# A nanobody against a MerR family regulator

The target is a MerR family transcriptional regulator from Bacillota.

Target sequence: MFLFDYHGSSDKGAVEMNRKEVQAWFPLRDEELQSFEQAGLYDHPKAENGLMEYDDKDIKRLSLLVTLTQIGMNMEDIKTYIGYERCDIDQKSKKVLLLKKHRQALLEKLHDQQKCIDCLDMLLYDLQGCCCKR

Starting nanobody, numbered sequentially along the chain: QVQLQESGGGLVQPGGSLTLSCAASGYTSDFNPIGWFRQAPGKENEGVAAIYVSSGTTTYADSVKGRFTISRDNAKDTVYLRMNSLKPEDTAIYYCASLVINRVTGEVKRYWGQGTQVTVSS

Structure prediction before any mutation:
Amino acid sequence: MFLFDYHGSSDKGAVEMNRKEVQAWFPLRDEELQSFEQAGLYDHPKAENGLMEYDDKDIKRLSLLVTLTQIGMNMEDIKTYIGYERCDIDQKSKKVLLLKKHRQALLEKLHDQQKCIDCLDMLLYDLQGCCCKR
Amino acid sequence: QVQLQESGGGLVQPGGSLTLSCAASGYTSDFNPIGWFRQAPGKENEGVAAIYVSSGTTTYADSVKGRFTISRDNAKDTVYLRMNSLKPEDTAIYYCASLVINRVTGEVKRYWGQGTQVTVSS
């Protein structure tokens, strides 16, 4: 449990978050959040015992990590993407290529699902067809 | 800039239902979560439910799973918390809250409503 210092609808500047507060905001299981921490995907190294406070840069990074997870990236690809984000030299084209790879994979899954729907429709048609099939 | 206004609190008997509403103005729907927190007398605040706006994915505290449902009406910029099977331990001030992440500056801001009292007692 974390402490609230703020009430009302006013803008309160940034406050560091503990792990429980992060989980209150973001749809991440304990295992997922721990894996991001252990993989060093934040700009501030975690203590050896795993206690972490999340600052604004960490929260921004976490929002990105949630998005990459939701589009289906595995940990290897996530690490690669974050490496491009951290690089002093702009890696825009490499980020685009990686995102396009996953966009294509999602399109292939959509196609596969449409094939499954077509099969289901054929089964439904057979069952709902001629009156002799009651 | 973001303003959050709760409504719908009140007194209800155990087993009853309430729906809380949060009117959000100035809110963006991109990658910003919005949700509900509660504070019971003498206790720390706890997260109740949140919706991750870009995907519609929701999260719930274990103590409310199966009883509470968070939803959003994008046309009205309103977030709802439907609370069923209310228990005395659900008695608290409920706050609507939003976490806004500025993609350009990286600045993170929390916004809170003024709170609405929910009391569950016989």

Every structure and outcome here comes from comparing computed models, and none is measured.

## CDR3 and its neighbouring loops

If the binder takes on I101L and G106L, does it lose grip on the target?

Prediction: Yes, its grip loosens greatly. Binder Ile101 originally rests on target Ile59 and Lys60, while Gly106 skims Asp56 and Lys60. The variant has no reliable pose, so neither change can be singled out.

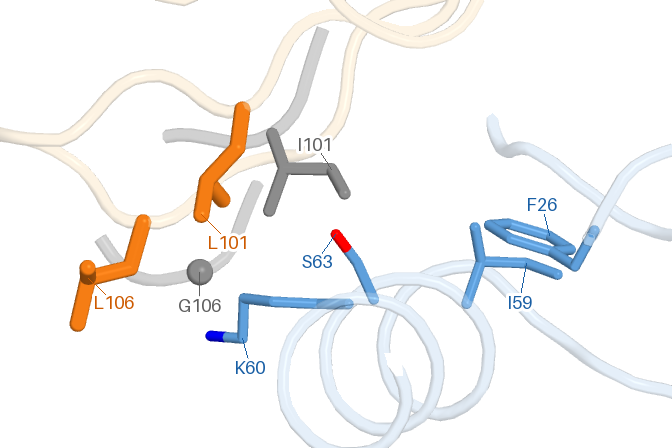
I101L and G106L near target Ile59 and Lys60, with old side chains gray, new ones orange and target residues blue. The close-ups each come from a single predicted structure, whose polar contacts are dashed; a bond that most other predictions lack is treated as absent in the text.

What happens to affinity when S55N and L99R are introduced?

Prediction: Affinity falls. Binder Ser55 starts with a hydrogen bond to target Gln70, and Leu99 lies against Met17, Trp25 and Phe26. The variant cannot be placed reliably, perhaps because charged arginine suits that hydrophobic patch poorly.

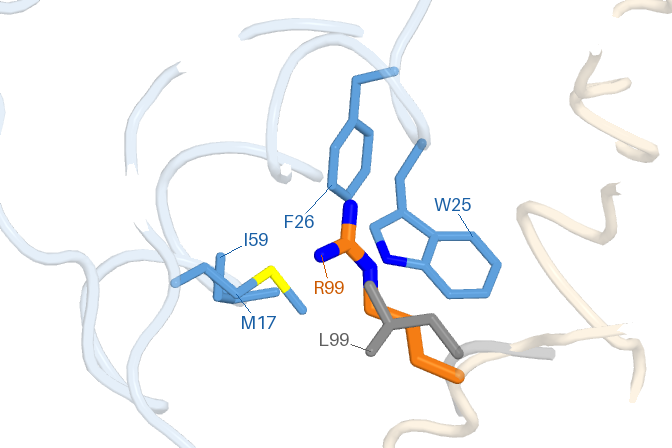
L99R laid onto the earlier pose, beside target Met17, Trp25 and Phe26.

Which label fits R110N with Y111K: beneficial, detrimental or neutral?

Prediction: Detrimental. Binder Arg110 contacts target Met17 and forms a salt bridge with Glu21, whereas uncharged Asn110 meets Phe2 instead. Position 111 loses its faint contacts, and binder Val108 loses its backbone hydrogen bond to target Asp56.

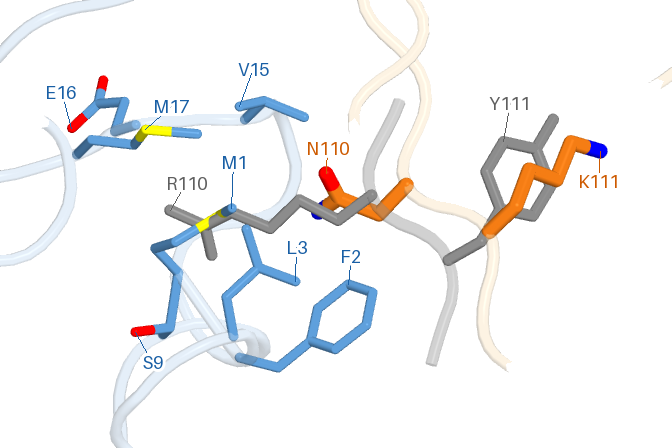
R110N and Y111K with target Phe2, Ser9 and Met17.

Is I34F with Y111S an improvement or a regression in binding?

Prediction: Neither; it performs on par. Binder Phe34 just reaches target Trp25, while Ser111 gives up tyrosine's glancing contacts with Gly8, Ser9 and Ser10. Both positions seem peripheral, and the starting design remains the running best.

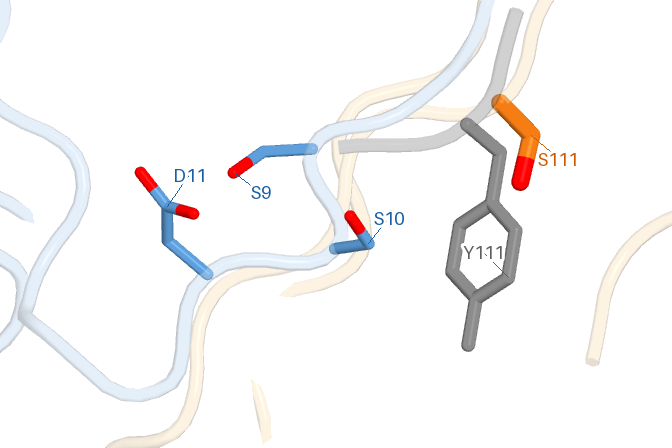
Y111S near target Ser9, Ser10 and Asp11.

## CDR1 and CDR2 around target Trp25, Pro27 and Gln70

Do P33L and T57A undermine what the running best already does well?

Prediction: No, they build on it, and both are carried forward. Binder position 33 still meets target Trp25 and Phe26, and position 57 still meets Pro27, although Ile101 and Arg103 lose contacts with target Lys60. Leucine may fit the aromatic pair better, but the contacts alone do not explain the gain.

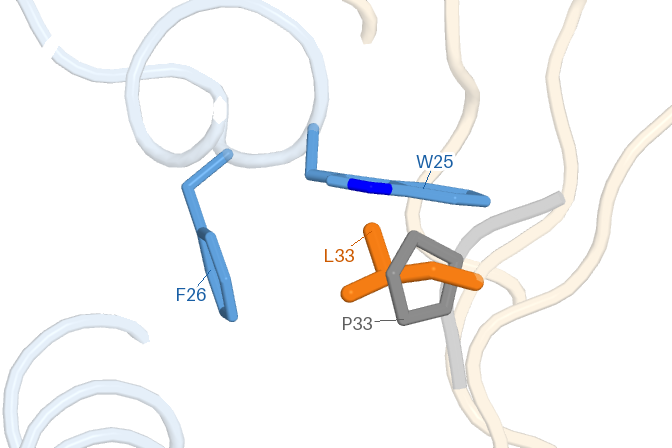
P33L beside target Trp25 and Phe26.

What is the verdict on N32G, L33V and V108M: tighter, looser or the same binding?

Prediction: Looser. The pose shifts, and binder Gly32 grazes target Trp25. The shorter Val33 keeps Trp25 but loses Phe26, while Met108 trades valine's packing against target Asp56 and Ile59 for faint contact with Met17 and Ile59.

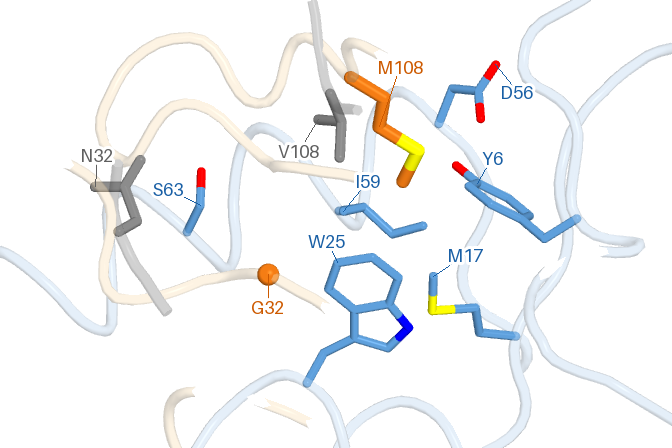
V108M and N32G with target Met17, Trp25, Asp56 and Ile59.

If S55G and S98R are made, does the binder lose grip?

Prediction: No, its grip tightens, and this becomes the running best. Binder Gly55 bonds to target Gln70 through its backbone, and Arg98, like serine, only brushes Trp25. The gain may be indirect: binder Phe31 picks up target Phe26 and Val66, and Tyr52 loses Phe26 but hydrogen-bonds to Thr67.

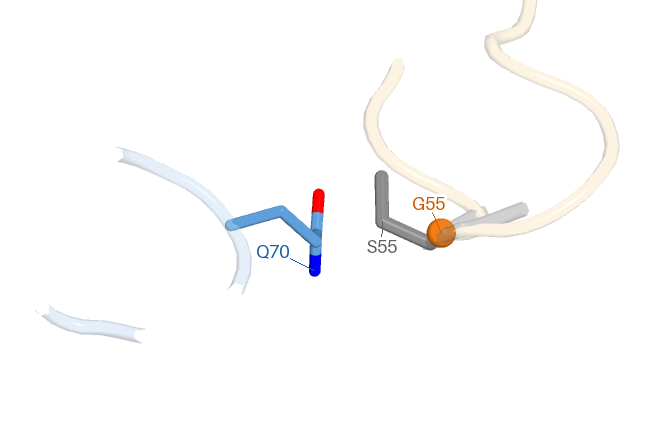
S55G near target Gln70, with the old binder laid onto the new pose.

How does affinity respond to Y52L, A57V and K109R?

Prediction: Affinity holds about steady, and the changes are not kept. Binder Leu52 lacks tyrosine's hydrogen bond to target Thr67 and only grazes Pro27, Val66 and Gln70. Val57 stays on target Pro27, and Arg109 hardly reaches Asp11. A new salt bridge from binder Arg110 to target Asp56 may offset the losses.

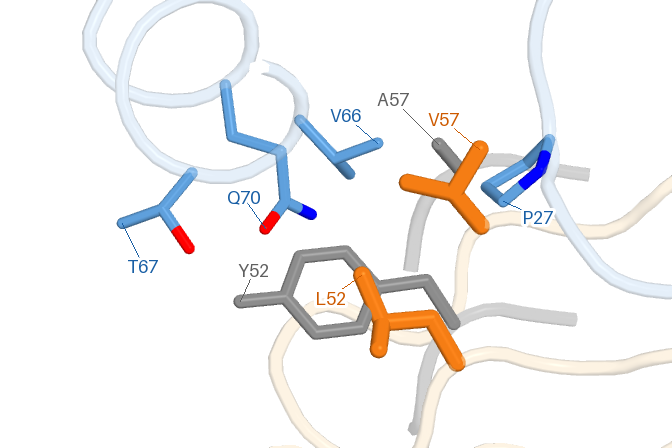
Y52L and A57V with target Pro27, Val66, Thr67 and Gln70.

Are F31Y, L33I and I101P together beneficial, detrimental or neutral?

Prediction: Strongly detrimental. Three hydrophobic contacts are altered at once: binder Phe31 on target Phe26 and Val66, Leu33 on Trp25 and Phe26, and Ile101 on Ile59. No dependable pose emerges. Proline may distort CDR3, but its effect is not isolated.

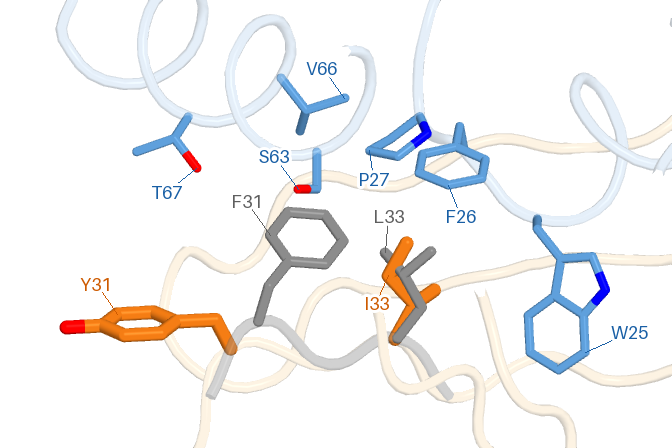
F31Y and L33I laid onto the earlier pose, near target Trp25, Phe26 and Val66.

## CDR3 and CDR2 across the target's loop and helices

Does Y52I with V108K improve on the running best's binding, or regress?

Prediction: It regresses sharply. Beforehand, binder Tyr52 hydrogen-bonds to target Thr67, and Val108 sits against Val15 and Ile59. Afterwards, the binder's placement is uncertain. A long, charged lysine may be a poor match for valine's nonpolar neighbours.

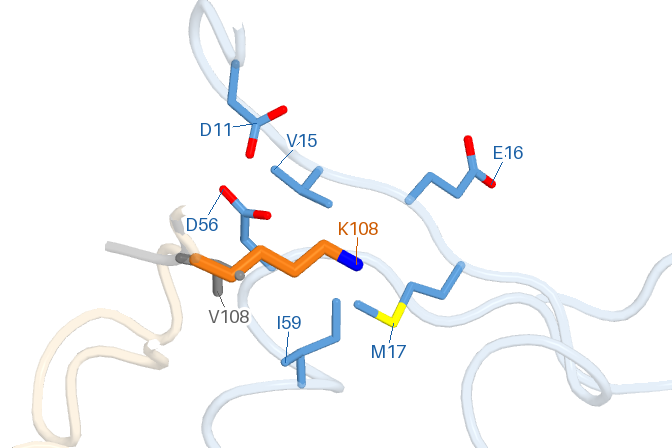
V108K laid onto the earlier pose, near target Val15, Asp56 and Ile59.

Do A97V and T105E undermine the running best?

Prediction: Yes, severely. Binder Val97 keeps target Trp25 and adds Leu3, but binder Phe37 comes off Trp25, and the CDR2 hydrogen bonds to Thr67 and Gln70 disappear. Glu105 loses threonine's slight contact with target Lys60. Extra bulk at 97 may push the surfaces out of register.

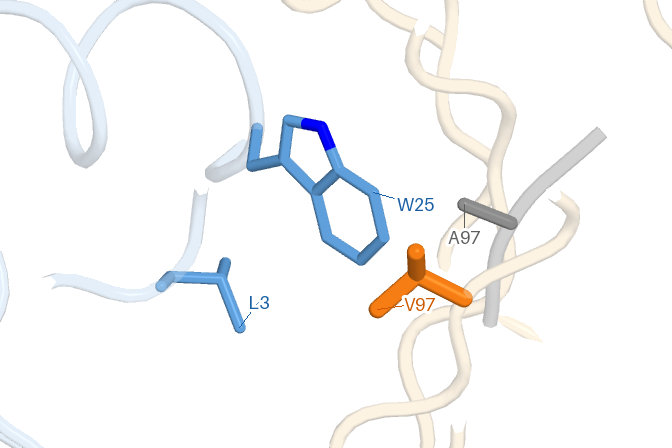
A97V beside target Leu3 and Trp25.

With A97L, R98M and L99F, is binding tighter, looser or the same?

Prediction: Much looser. Binder Ala97 and Leu99 both lie against target Trp25, which Arg98 only skims. The variant finds no trustworthy pose, possibly because two larger side chains crowd the tryptophan.

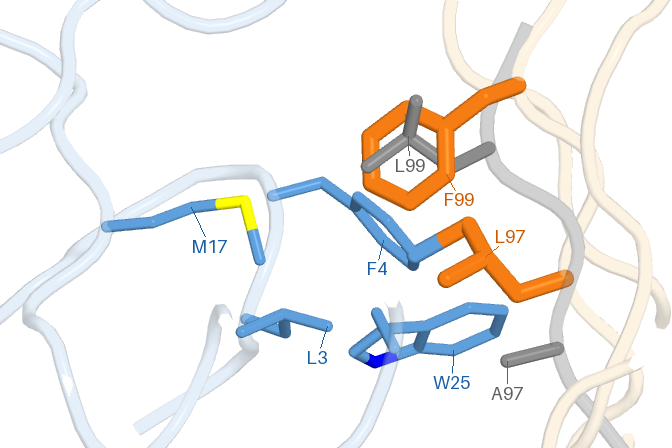
L99F and A97L with target Leu3, Phe4, Met17 and Trp25.

Does a binder carrying Y52I, G55S and Y111F lose grip on the target?

Prediction: No, its grip tightens, and all three changes are kept. Binder Ile52 retains only target Pro27, Ser55 hydrogen-bonds to Gln70, and Phe111 makes no lasting contact. The benefit may lie in CDR3, where Ile101 regains target Lys60, Val108 meets Asp56, and Arg110 forms a salt bridge with Asp56. Ile52 is tolerated here, which casts suspicion on V108K in the earlier step.

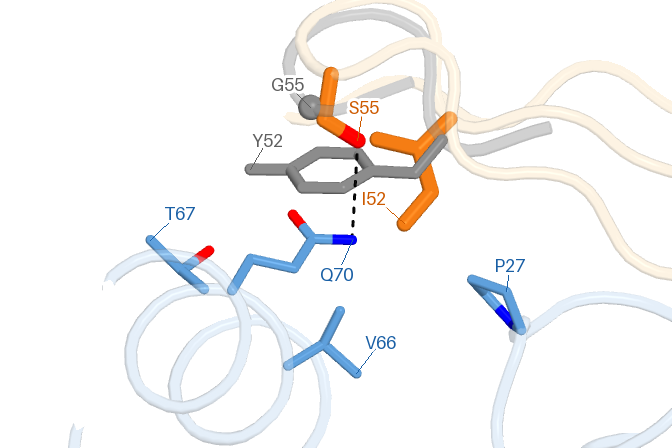
Y52I and G55S with target Pro27, Val66, Thr67 and Gln70.

## Around the target's aromatic pair, Trp25 and Phe26

What happens to affinity with F31Y and V108R?

Prediction: Affinity falls. Binder position 31 moves from target Ser63 to Trp25, Phe26 and Pro27. Arg108 replaces valine's packing against target Asp56 with a salt bridge and bonds to the Val15 backbone. These contacts belong to a different pose, so they do not simply add to the old ones.

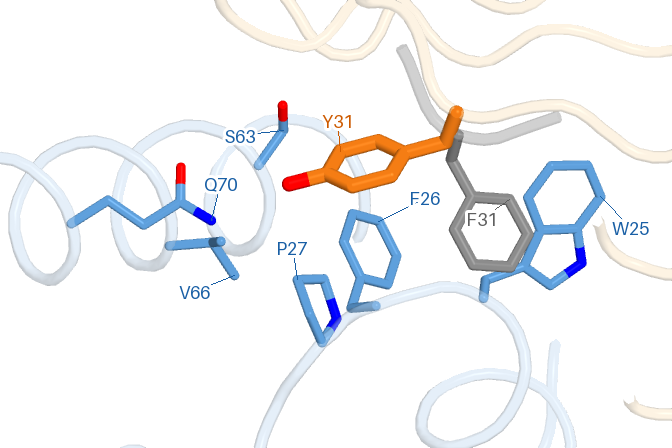
F31Y near target Trp25, Phe26, Pro27 and Ser63, with the old binder laid onto the new pose.

Is L33P with G106Q beneficial, detrimental or neutral?

Prediction: Highly detrimental. Binder Pro33 still meets target Trp25 and Phe26, and Gln106 turns a faint contact with Lys60 into a hydrogen bond, but binder Ile101 loses target Ile59. The result fits a preference for leucine at 33, though Gln106 may share the blame.

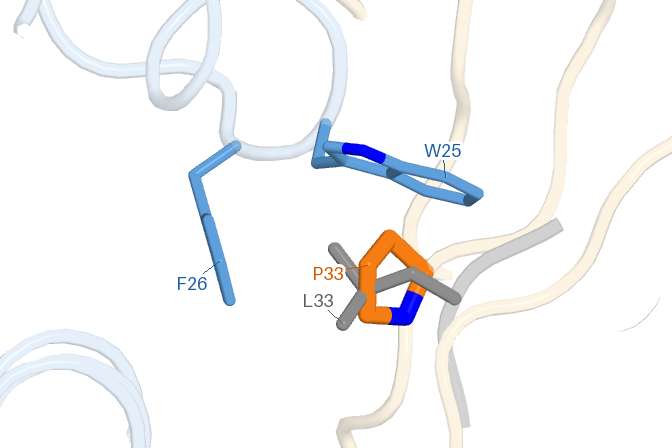
L33P beside target Trp25 and Phe26.

For binding, are L33F, R110L and F111Y an improvement or a regression?

Prediction: A regression. Binder Phe33 keeps both aromatic partners, and position 111 remains out of steady contact. Leu110 leaves target Val15 and Asp56 for Phe4 and Trp25, so the lost salt bridge is a plausible cost.

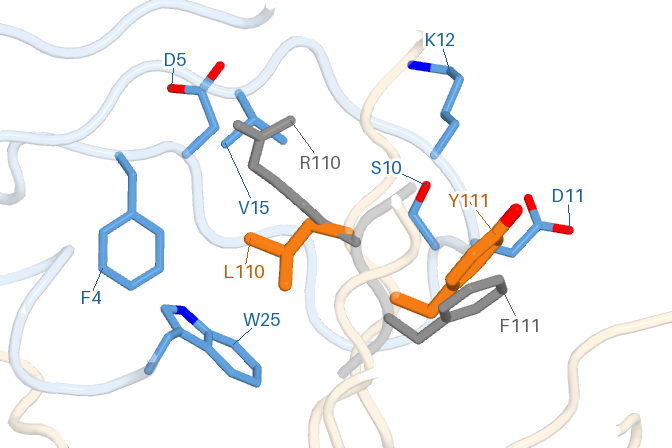
R110L and F111Y with target Phe4, Val15 and Trp25.

Do R98L, L99W and F111E undermine the running best's hold?

Prediction: Yes, badly. Of the binder residues replaced, only Leu99 sits firmly on the target, against Trp25 and Phe26. The variant has no reliable placement, and tryptophan may be too large for that space.

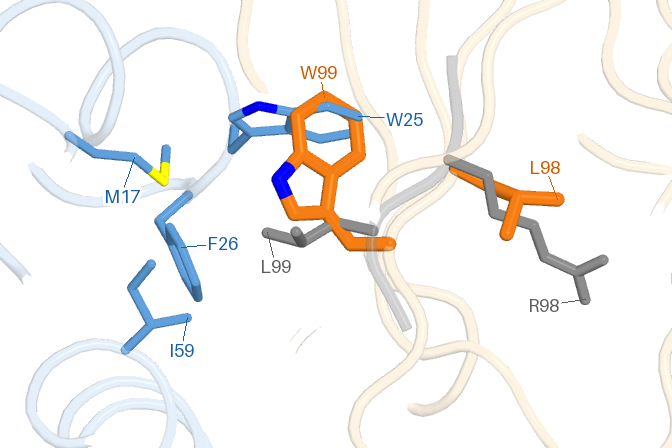
L99W and R98L laid onto the earlier pose, near target Met17, Trp25 and Phe26.

What is the verdict on T59I with A97P: tighter, looser or the same?

Prediction: Far looser. Binder Thr59 lies against target Phe26 and Pro27, and Ala97 against Trp25, but the variant's pose is unresolved. Proline adds bulk and removes a backbone hydrogen-bond donor, either of which could disturb the base of CDR3.

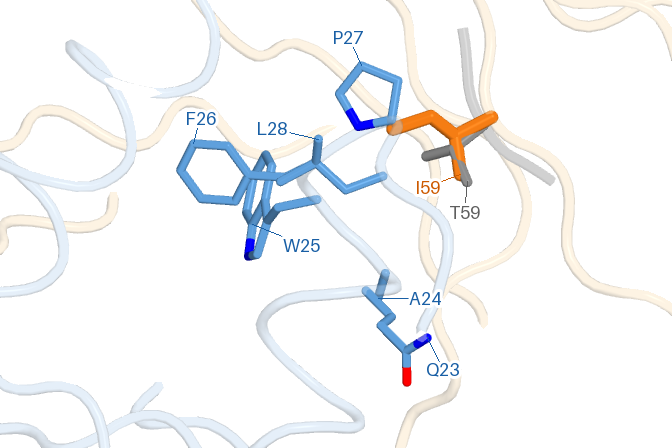
T59I laid onto the earlier pose, near target Trp25, Phe26 and Pro27.

## The whole interface

The best design overall carries P33L, Y52I, T57A, S98R and Y111F, with position 55 back at serine. Its pose is confidently modelled, and it is predicted to bind far better than the start.

Final sequence: QVQLQESGGGLVQPGGSLTLSCAASGYTSDFNLIGWFRQAPGKENEGVAAIIVSSGATTYADSVKGRFTISRDNAKDTVYLRMNSLKPEDTAIYYCARLVINRVTGEVKRFWGQGTQVTVSS

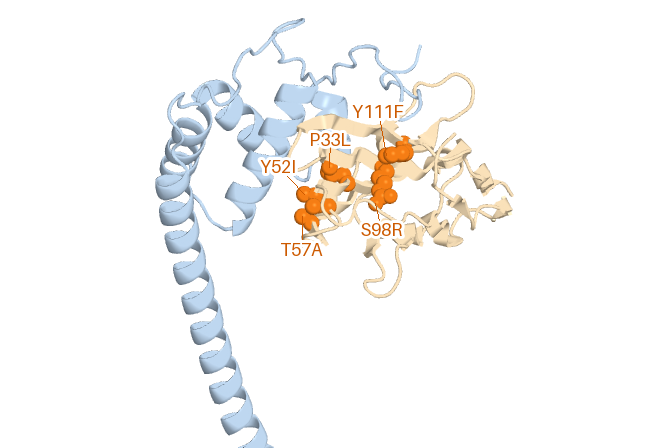
The final complex, with the target pale blue, the binder pale orange and side chains that differ from the start as orange spheres.

The predictions favor a close hydrophobic fit around target Trp25 and Phe26, built from binder Leu33, Phe37, Ala50, Ala97 and Leu99. Binder Ile52, Ala57 and Thr59 cover target Pro27, while Phe37 and Trp112 meet target Phe4. Along the target's helices, they favor isoleucine at binder position 101, compact valine at 108, an arginine at 110 that can pair with an acidic residue, and a small residue at 55 that hydrogen-bonds to Gln70. Binder positions 52 and 111 accept some variety.

The predictions disfavor enlarging binder Ala97, putting charged or aromatic residues at 99, lengthening Val108, and replacing Leu33, Ile101 or Arg110. Because every step combines changes, these preferences are inferences, best supported where several substitutions point the same way.